Designing a minibinder for selenocysteine-specific elongation factor

The binder covers a small, largely polar surface of selenocysteine-specific elongation factor. A helical region offers positively charged arginines beside exposed backbone, and a neighboring loop and strand offer an asparagine and acidic side chains.

Target sequence: MKEEIIKEFKNLKFSPPKYTDMVAKQKDKAGFKMVYDSLIDQSIIIRLNEECTLLNEDYNSGKELIKKYIIENGSIAAGSARELLNTNRKYAVAILEHLDSIKFTKRIENDRVLF

Starting minibinder, 91 residues: SPASLSPAERARFAALKPLVKAEVRRRMRAAGIDDERLLDEGTDYIEDLFEEAERGKAPELLDLLRAAGKDDPERSLYEILEYILRRMAAQ

In silico complex, binder last:
């Protein structure tokens, strides 16, 4: 179960399904929740909000890609992050908001710059 | 900055965006598109276009959005929808 969950996150990188969609497919829902929560506690996956969770490894890779983009381009908008990470706007915004919250980026209107 | 919006413009754009998204989503469904991923990609594209207009990078759409507050609201919404549908068809 743990290895299968990690494999699914690896395959979907920046657009994994939300928890409720994943647990709906499971026969042992309580067991799934225990393993899923353990992966968060161990920082193998990172929960950005109720709908967006991804491998911590992929989050860190995305953070570095966004940093490089901002250095090269001056700023990044959510649509540019969506394209850069080959993801959807929900995940692009979730990642940018988390980077804002840890003072890695700073939002100025519709743009982000490095903090 | 050329993309600087007044508070009234921000409120108006915030009100228009969900209407445009809902109508485009409805028209996509009427055209036989019922895959939620494709519908969400379409509305993501609309969000990106509004964002680019607000950043001064889609001047034609920005002009339509600003005109929406000065003229007949129904006609202005129709013109915005036609522009967006044209842009989506070019994808």
């Amino acid at each position: 179960m743990k290895e299968e969950i990690i494999k699914e996150f690896k395959n979907l990188k920046f657009s994994p399904p939300k928890y409720t969609d994943m647990v709906a497919k499971q026969k042992d829902k309580a067991g799934f929740k225990m393993v899923y929560d353990s992966l968060i506690d161990q920082s193998i996956i990172i929960r950005l909000n109720e709908e967006c969770t991804l491998l911590n490894e992929d989050y860190n890779s995305g953070k570095e890609l966004i940093k490089k983009y901002i250095i090269e381009n001056g700023s990044i908008a959510a649509g540019s992050a969506r394209e850069l990470l080959n993801t959807n706007r929900k995940y692009a915004v979730a990642i940018l908001e988390h980077l804002d919250s840890i003072k890695f980026t700073k939002r100025i209107e519709n743009d982000r710059v490095l903090f | 900055s050329p993309a600087s919006l007044s508070p009234a413009e921000r409120a108006r754009f915030a009100a228009l965006k969900p209407l445009v998204k809902a109508e485009v989503r409805r028209r996509m469904r009427a055209a036989g598109i019922d895959d939620e991923r494709l519908l969400d990609e379409g509305t993501d594209y609309i969000e990106d276009l509004f964002e680019e207009a607000e950043r001064g990078k889609a001047p034609e759409l920005l002009d339509l959005l600003r005109a929406a507050g000065k003229d007949d609201p129904e006609r202005s919404l129709y013109e915005i929808l036609e522009y967006i549908l044209r842009r989506m068809a070019a994808q």

Helix 2 of the binder does most of the touching. Its D44, E47, D48 and E51 face the target's R82, R89 and A77 to G79 stretch, while its E54 and R55 meet the region of target N110 and D111. From helix 1, binder R10 forms a salt bridge with target E109.

All structures and effects on binding here are computational judgments from a prediction model, not measurements. Each variant is built on and compared with the baseline, the best design so far.

1. Problem: What does D44H+Y45E+E47I, all in helix 2, do to the starting design? Solution: It is computed to be strongly unfavorable. In the baseline, binder D44 rests against target R82 and R89 and hydrogen bonds to the R89 backbone, while binder E47 forms a salt bridge with R89. The variant cannot be placed reliably on the target. Removing acids beside arginines is a plausible cause, though no single swap can be blamed.

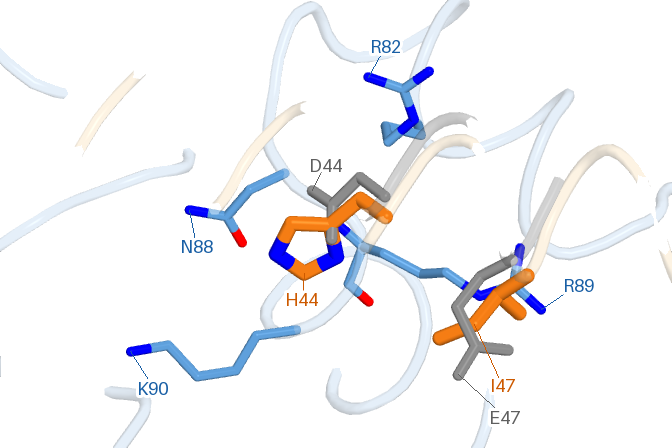
D44H and E47I are overlaid on the baseline pose, with old side chains gray, new ones orange, and target R82, N88, R89 and K90 blue. In every panel, a dashed line is a polar contact in that particular model; the text goes by what most predictions agree on, which may be fewer bonds.

2. Problem: How does Y45E+E47N+E51L fare on the same helix? Solution: It comes out far behind in the prediction. Binder E51 normally hydrogen bonds to the backbone of target A78 and G79 and, like binder E47, pairs with target R89. Leucine can do neither, and asparagine lacks the charge. No dependable binding arrangement emerges, so the acid added at 45 apparently cannot compensate.

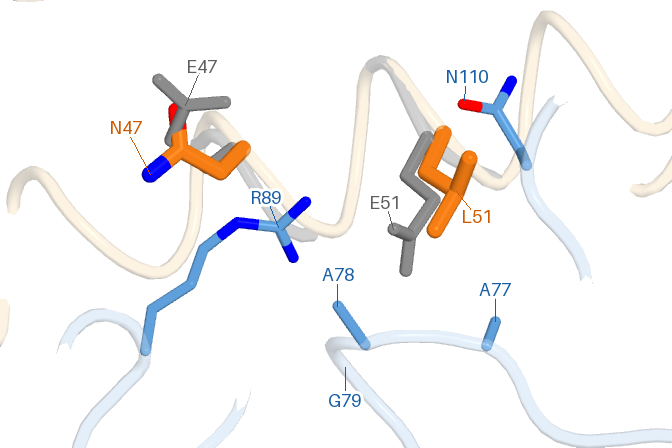
E51L and E47N are overlaid on the baseline pose near target A78, G79 and R89.

3. Problem: What if a helix 1 swap joins two in helix 2, as in R10K+E47Q+E51I? Solution: The combination is computed to be highly unfavorable. Lysine keeps the positive charge that binder R10 presents to target E109, but glutamine and isoleucine remove negative charge facing target R89. That loss may matter most, although the docking is too uncertain to show new contacts.

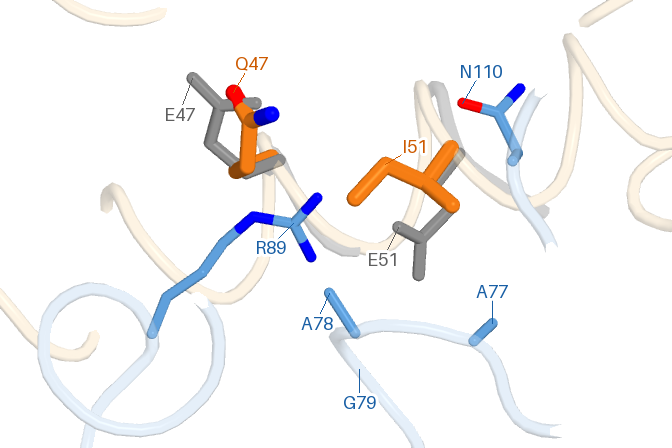
E51I and E47Q appear on the baseline pose with target A78, G79 and R89.

4. Problem: Where does D48Y+E51D+R55N land? Solution: Far behind the baseline in the prediction. Binder D48 ordinarily bridges to target R82 and R89, and binder R55 to target D111. Tyrosine and asparagine neutralize those positions, while aspartate at 51 keeps the charge with less reach. Any of these helix 2 changes could explain why the variant finds no convincing fit.

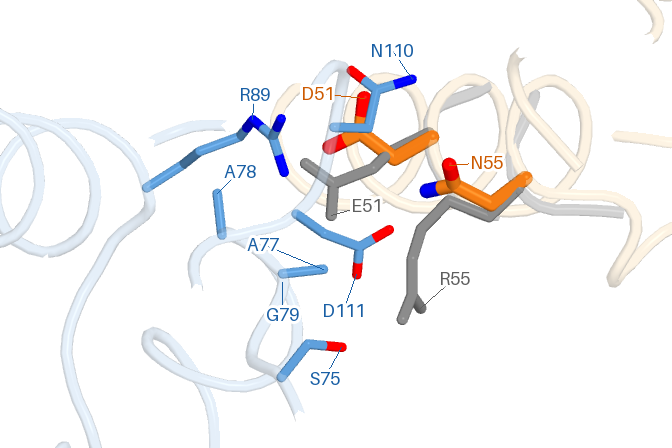
E51D and R55N are set on the baseline pose beside target A77, R89, N110 and D111.

5. Problem: What happens with R55V alone? Solution: It is computed to be very unfavorable, and the binder's placement becomes uncertain. Binder R55 lies against target A77 and N110 as well as pairing with D111. Valine is short, uncharged and less suited to a helix, so it probably gives up both the packing and the electrostatic attraction.

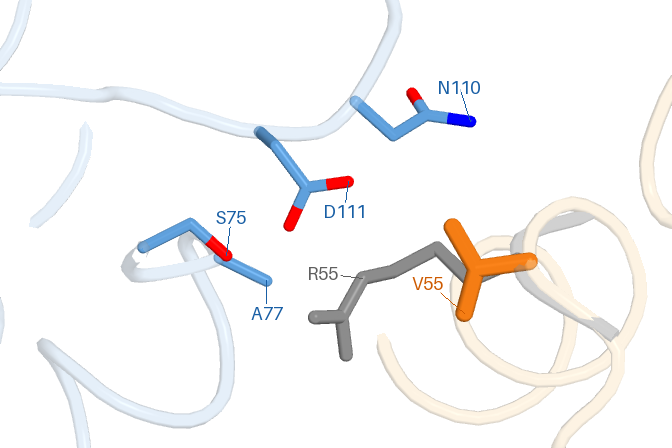
R55V is overlaid on the baseline pose near target A77, N110 and D111.

6. Problem: And R55Q, with a longer, polar side chain? Solution: This also comes out far behind in the prediction, with no trustworthy pose. Glutamine can hydrogen bond and sits comfortably in helices, but it cannot form a salt bridge with target D111. Taken with valine, it suggests that binder position 55 needs arginine's charge, its length, or both.

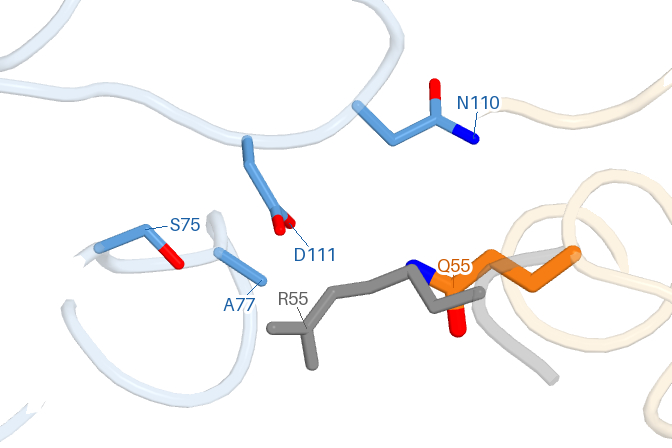
R55Q is shown with target S75, A77, N110 and D111.

7. Problem: What follows from D44T+E51L+E52N in helix 2? Solution: The variant is computed to be strongly unfavorable and has no settled position on the target. Binder E52 only grazes target A77, whereas binder D44 and E51 both hydrogen bond to the target's backbone. The swaps at 44 and 51 are therefore the likelier causes, though their effects are not separated.

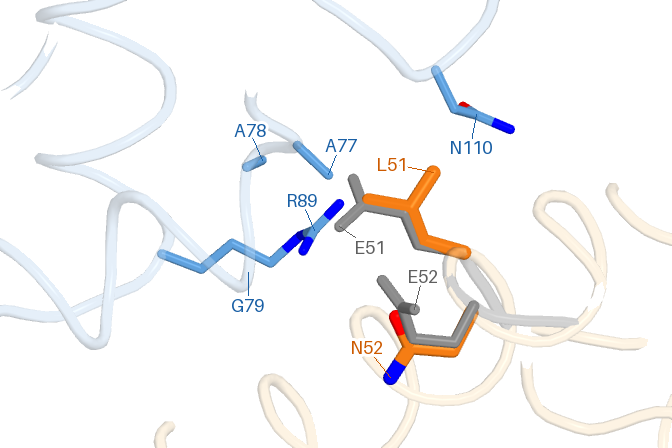
E51L and E52N appear on the baseline pose beside target A77, A78, G79 and R89.

8. Problem: How does E54M, farther along helix 2, compare with the baseline? Solution: It falls far behind in the prediction. Binder E54 hydrogen bonds to target N110, and the largely nonpolar methionine is a poor partner for that amide. Losing the bond may contribute, but the modelled complex is too uncertain to confirm this.

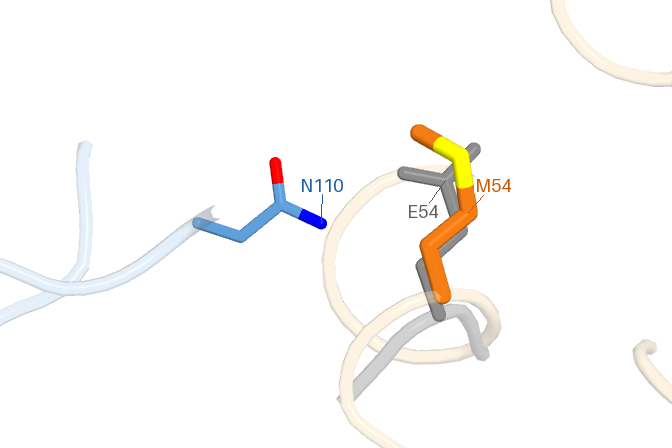
E54M is overlaid on the baseline pose next to target N110.

9. Problem: What about V20S, in helix 1? Solution: It is computed to be highly unfavorable, with no reliable docking. Binder V20 has no lasting contact with the target, so the contacts do not explain the result. One possibility is that replacing a hydrophobic side chain with small, polar serine weakens the binder's own fold.

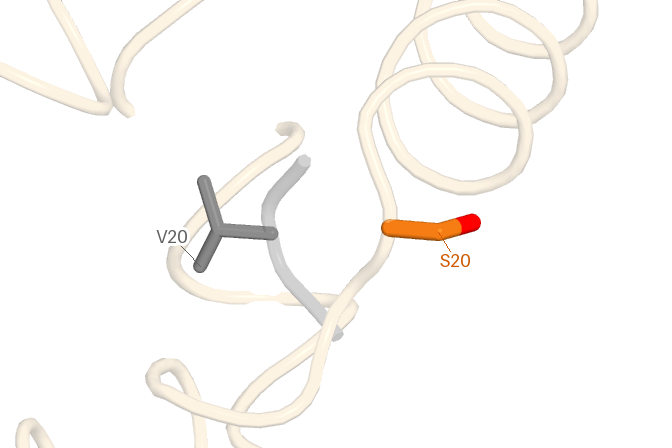
V20S is shown on the baseline pose, with no target residue near enough to draw.

10. Problem: What does E51I do by itself? Solution: It comes out far behind in the prediction, and no credible pose remains. Binder E51 nestles against target A77, A78 and N110, while its carboxylate engages the A78 and G79 backbone and the R89 side chain. Isoleucine offers hydrophobic bulk but cannot accept hydrogen bonds from backbone NH groups or balance an arginine. This site appears to depend on well-placed polar atoms.

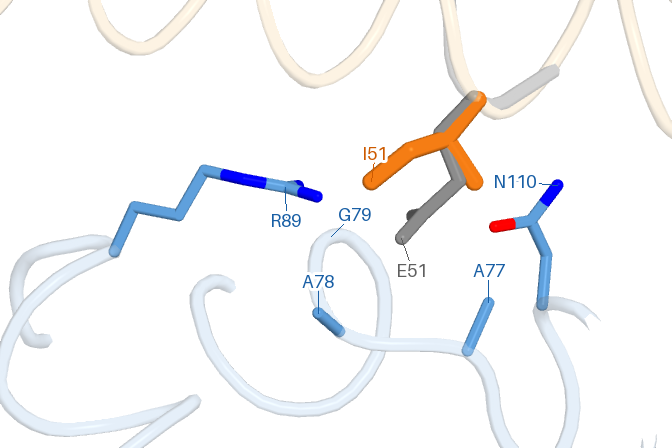
E51I is set on the baseline pose among target A77, A78, G79, R89 and N110.

11. Problem: How does P18E+Y45D+E54M fare across helices 1 and 2? Solution: It comes out about level in the prediction, so the starting design remains the baseline. Binder Y45 only brushes target R82, but D45 forms a salt bridge with it. Meanwhile, binder M54 loses the hydrogen bond to target N110 and hardly reaches it, and binder E51 stops packing there. Binder position 18 stays out of steady contact. Since E54M alone is so costly, its companions seem to offset it.

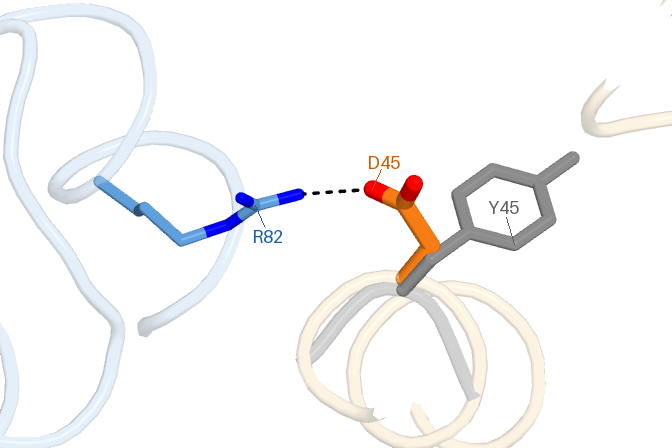
Y45D is shown beside target R82.

12. Problem: What is the effect of D44Q, which puts an amide in place of an acid? Solution: It is computed to be very unfavorable, leaving the binding arrangement in doubt. Binder D44 fits against target R82 and R89 and bonds to the R89 backbone. Glutamine is both longer and neutral, so altered geometry, lost charge or both could be responsible.

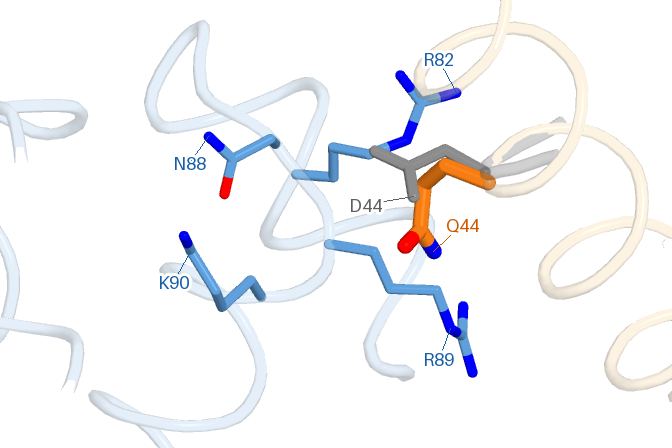
D44Q is overlaid on the baseline pose near target R82, N88, R89 and K90.

13. Problem: What does Y45D do alone? Solution: It comes out ahead in the prediction and becomes the baseline. Binder D45 replaces tyrosine's glancing touch with a salt bridge to target R82, and neighboring binder D44 now forms one with R82 too. A compact acidic cluster seems to suit this arginine. Y45E appears only alongside the loss of other acids, so its own effect remains unknown.

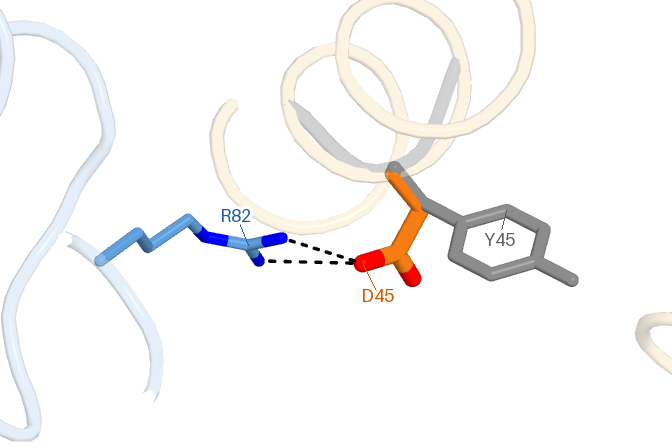
Y45D is drawn with target R82.

14. Problem: With D45 in place, how does D44Q+E51Y+E52W perform? Solution: It is computed to be strongly unfavorable, and the binder cannot be positioned with confidence. The swaps remove binder D44 and E51, which pair with target R82 and R89 respectively and bond to the target's backbone. Large aromatic rings may also crowd the surface around target A77, though each swap's share is unclear.

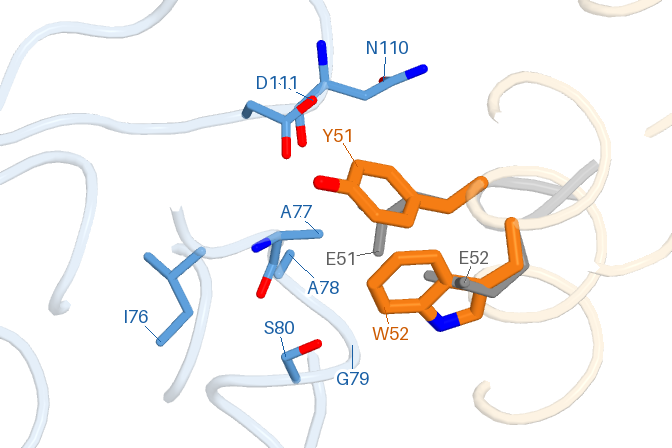
E51Y and E52W appear on the baseline pose near target A77, A78, G79 and N110.

15. Problem: What comes of P18E+V24L+E79I, in helices 1 and 4? Solution: The set is computed to be favorable, and all three swaps join Y45D in the baseline. None of these binder positions touches the target consistently, before or after, so direct contacts do not explain the gain. Replacing a helical proline or improving internal packing might steady the fold, but no swap can be credited individually.

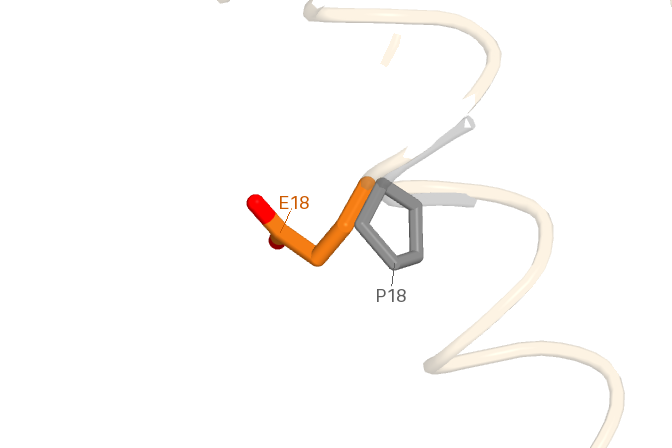
P18E is shown with no target residue close enough to draw.

16. Problem: How does this baseline respond to R55A? Solution: The variant comes out far behind in the prediction. Binder A55 makes no sustained target contact, giving up arginine's packing against target A77 and N110 and its salt bridge with D111. Alanine favors helices, so lost contacts are a likelier explanation than a disturbed helix, in keeping with the valine and glutamine results.

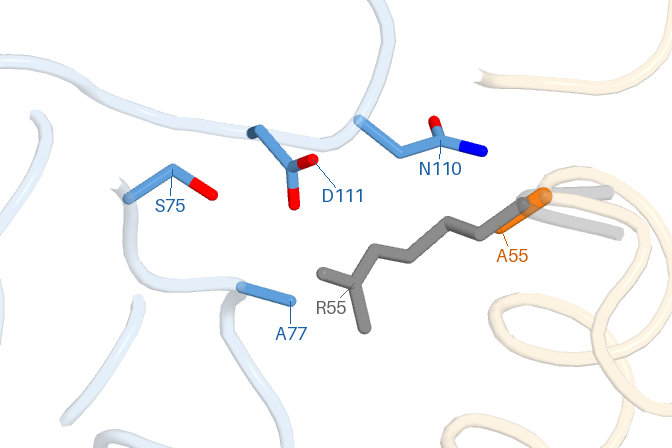
R55A is shown near target S75, A77, N110 and D111.

17. Problem: What about E41M, earlier in helix 2? Solution: It is computed to be unfavorable. Binder E41 scarcely touches target R82, while M41 makes a hydrogen bond to it through the backbone. That added contact does not yield a better design. Perhaps glutamate's negative charge helps near the arginine even without a close salt bridge.

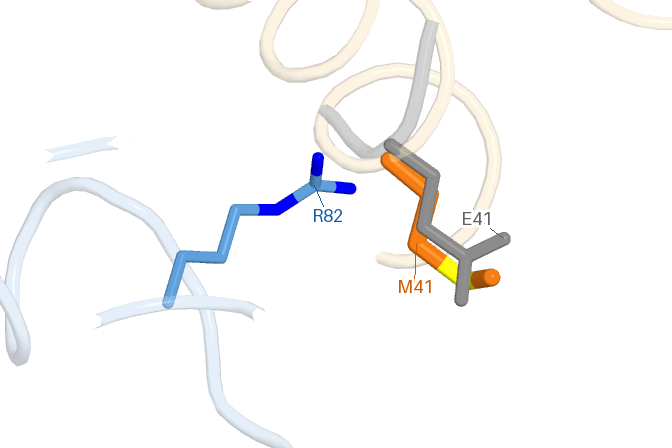
E41M is drawn beside target R82.

18. Problem: What happens with D44E, which keeps the charge and adds a methylene group? Solution: It lands far behind in the prediction, without a dependable pose. In the baseline, binder D44 combines a salt bridge to target R82 with a hydrogen bond to the R89 backbone. Glutamate and glutamine both fare badly here, suggesting that aspartate's short reach matters and that charge alone is insufficient.

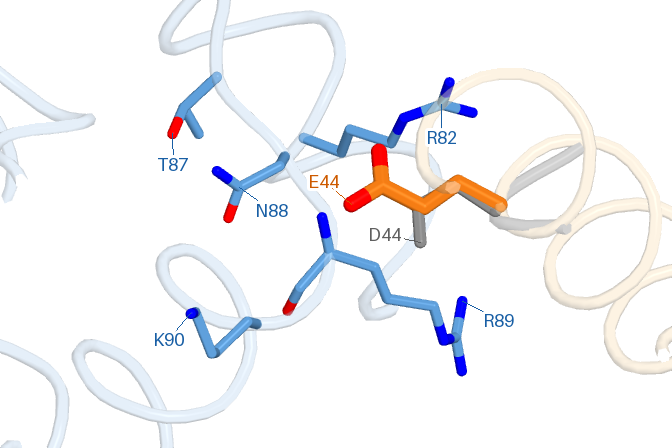
D44E is overlaid on the baseline pose near target R82, N88 and R89.

The best design overall is variant 15, which carries P18E+V24L+Y45D+E79I and comes out far ahead of the start in the prediction, with a confidently modelled interface.

Final sequence: SPASLSPAERARFAALKELVKAELRRRMRAAGIDDERLLDEGTDDIEDLFEEAERGKAPELLDLLRAAGKDDPERSLYIILEYILRRMAAQ

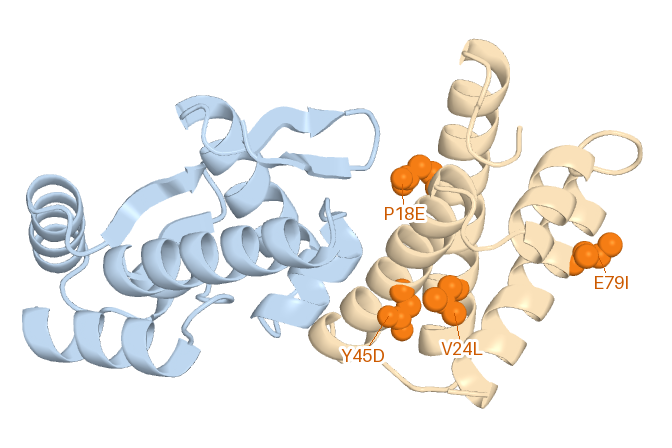
The final complex shows the target in pale blue and the binder in pale orange, with side chains that differ from the start as orange spheres.

What does this target want from a binder? The predictions favor a helix that presents acids to target R82 and R89. On the binder, that means a short aspartate at 44 for R82 and the R89 backbone, aspartate at 45 for R82, and glutamate at 51 for R89 and the backbone of A78 and G79. Binder E47 pairs with target R89, and binder D48 pairs with both arginines and rests against target G79, although neither is varied alone. Farther along, the predictions favor glutamate at 54 for target N110, and arginine at 55 to lie against target A77 and N110 and reach D111.

They disfavor hydrophobic replacements at binder positions 41, 51 and 54, a longer side chain at 44, and shorter, neutral ones at 55. Positions away from the interface count as well: the predictions favor keeping valine over serine at 20 and carrying E18, L24 and I79 together.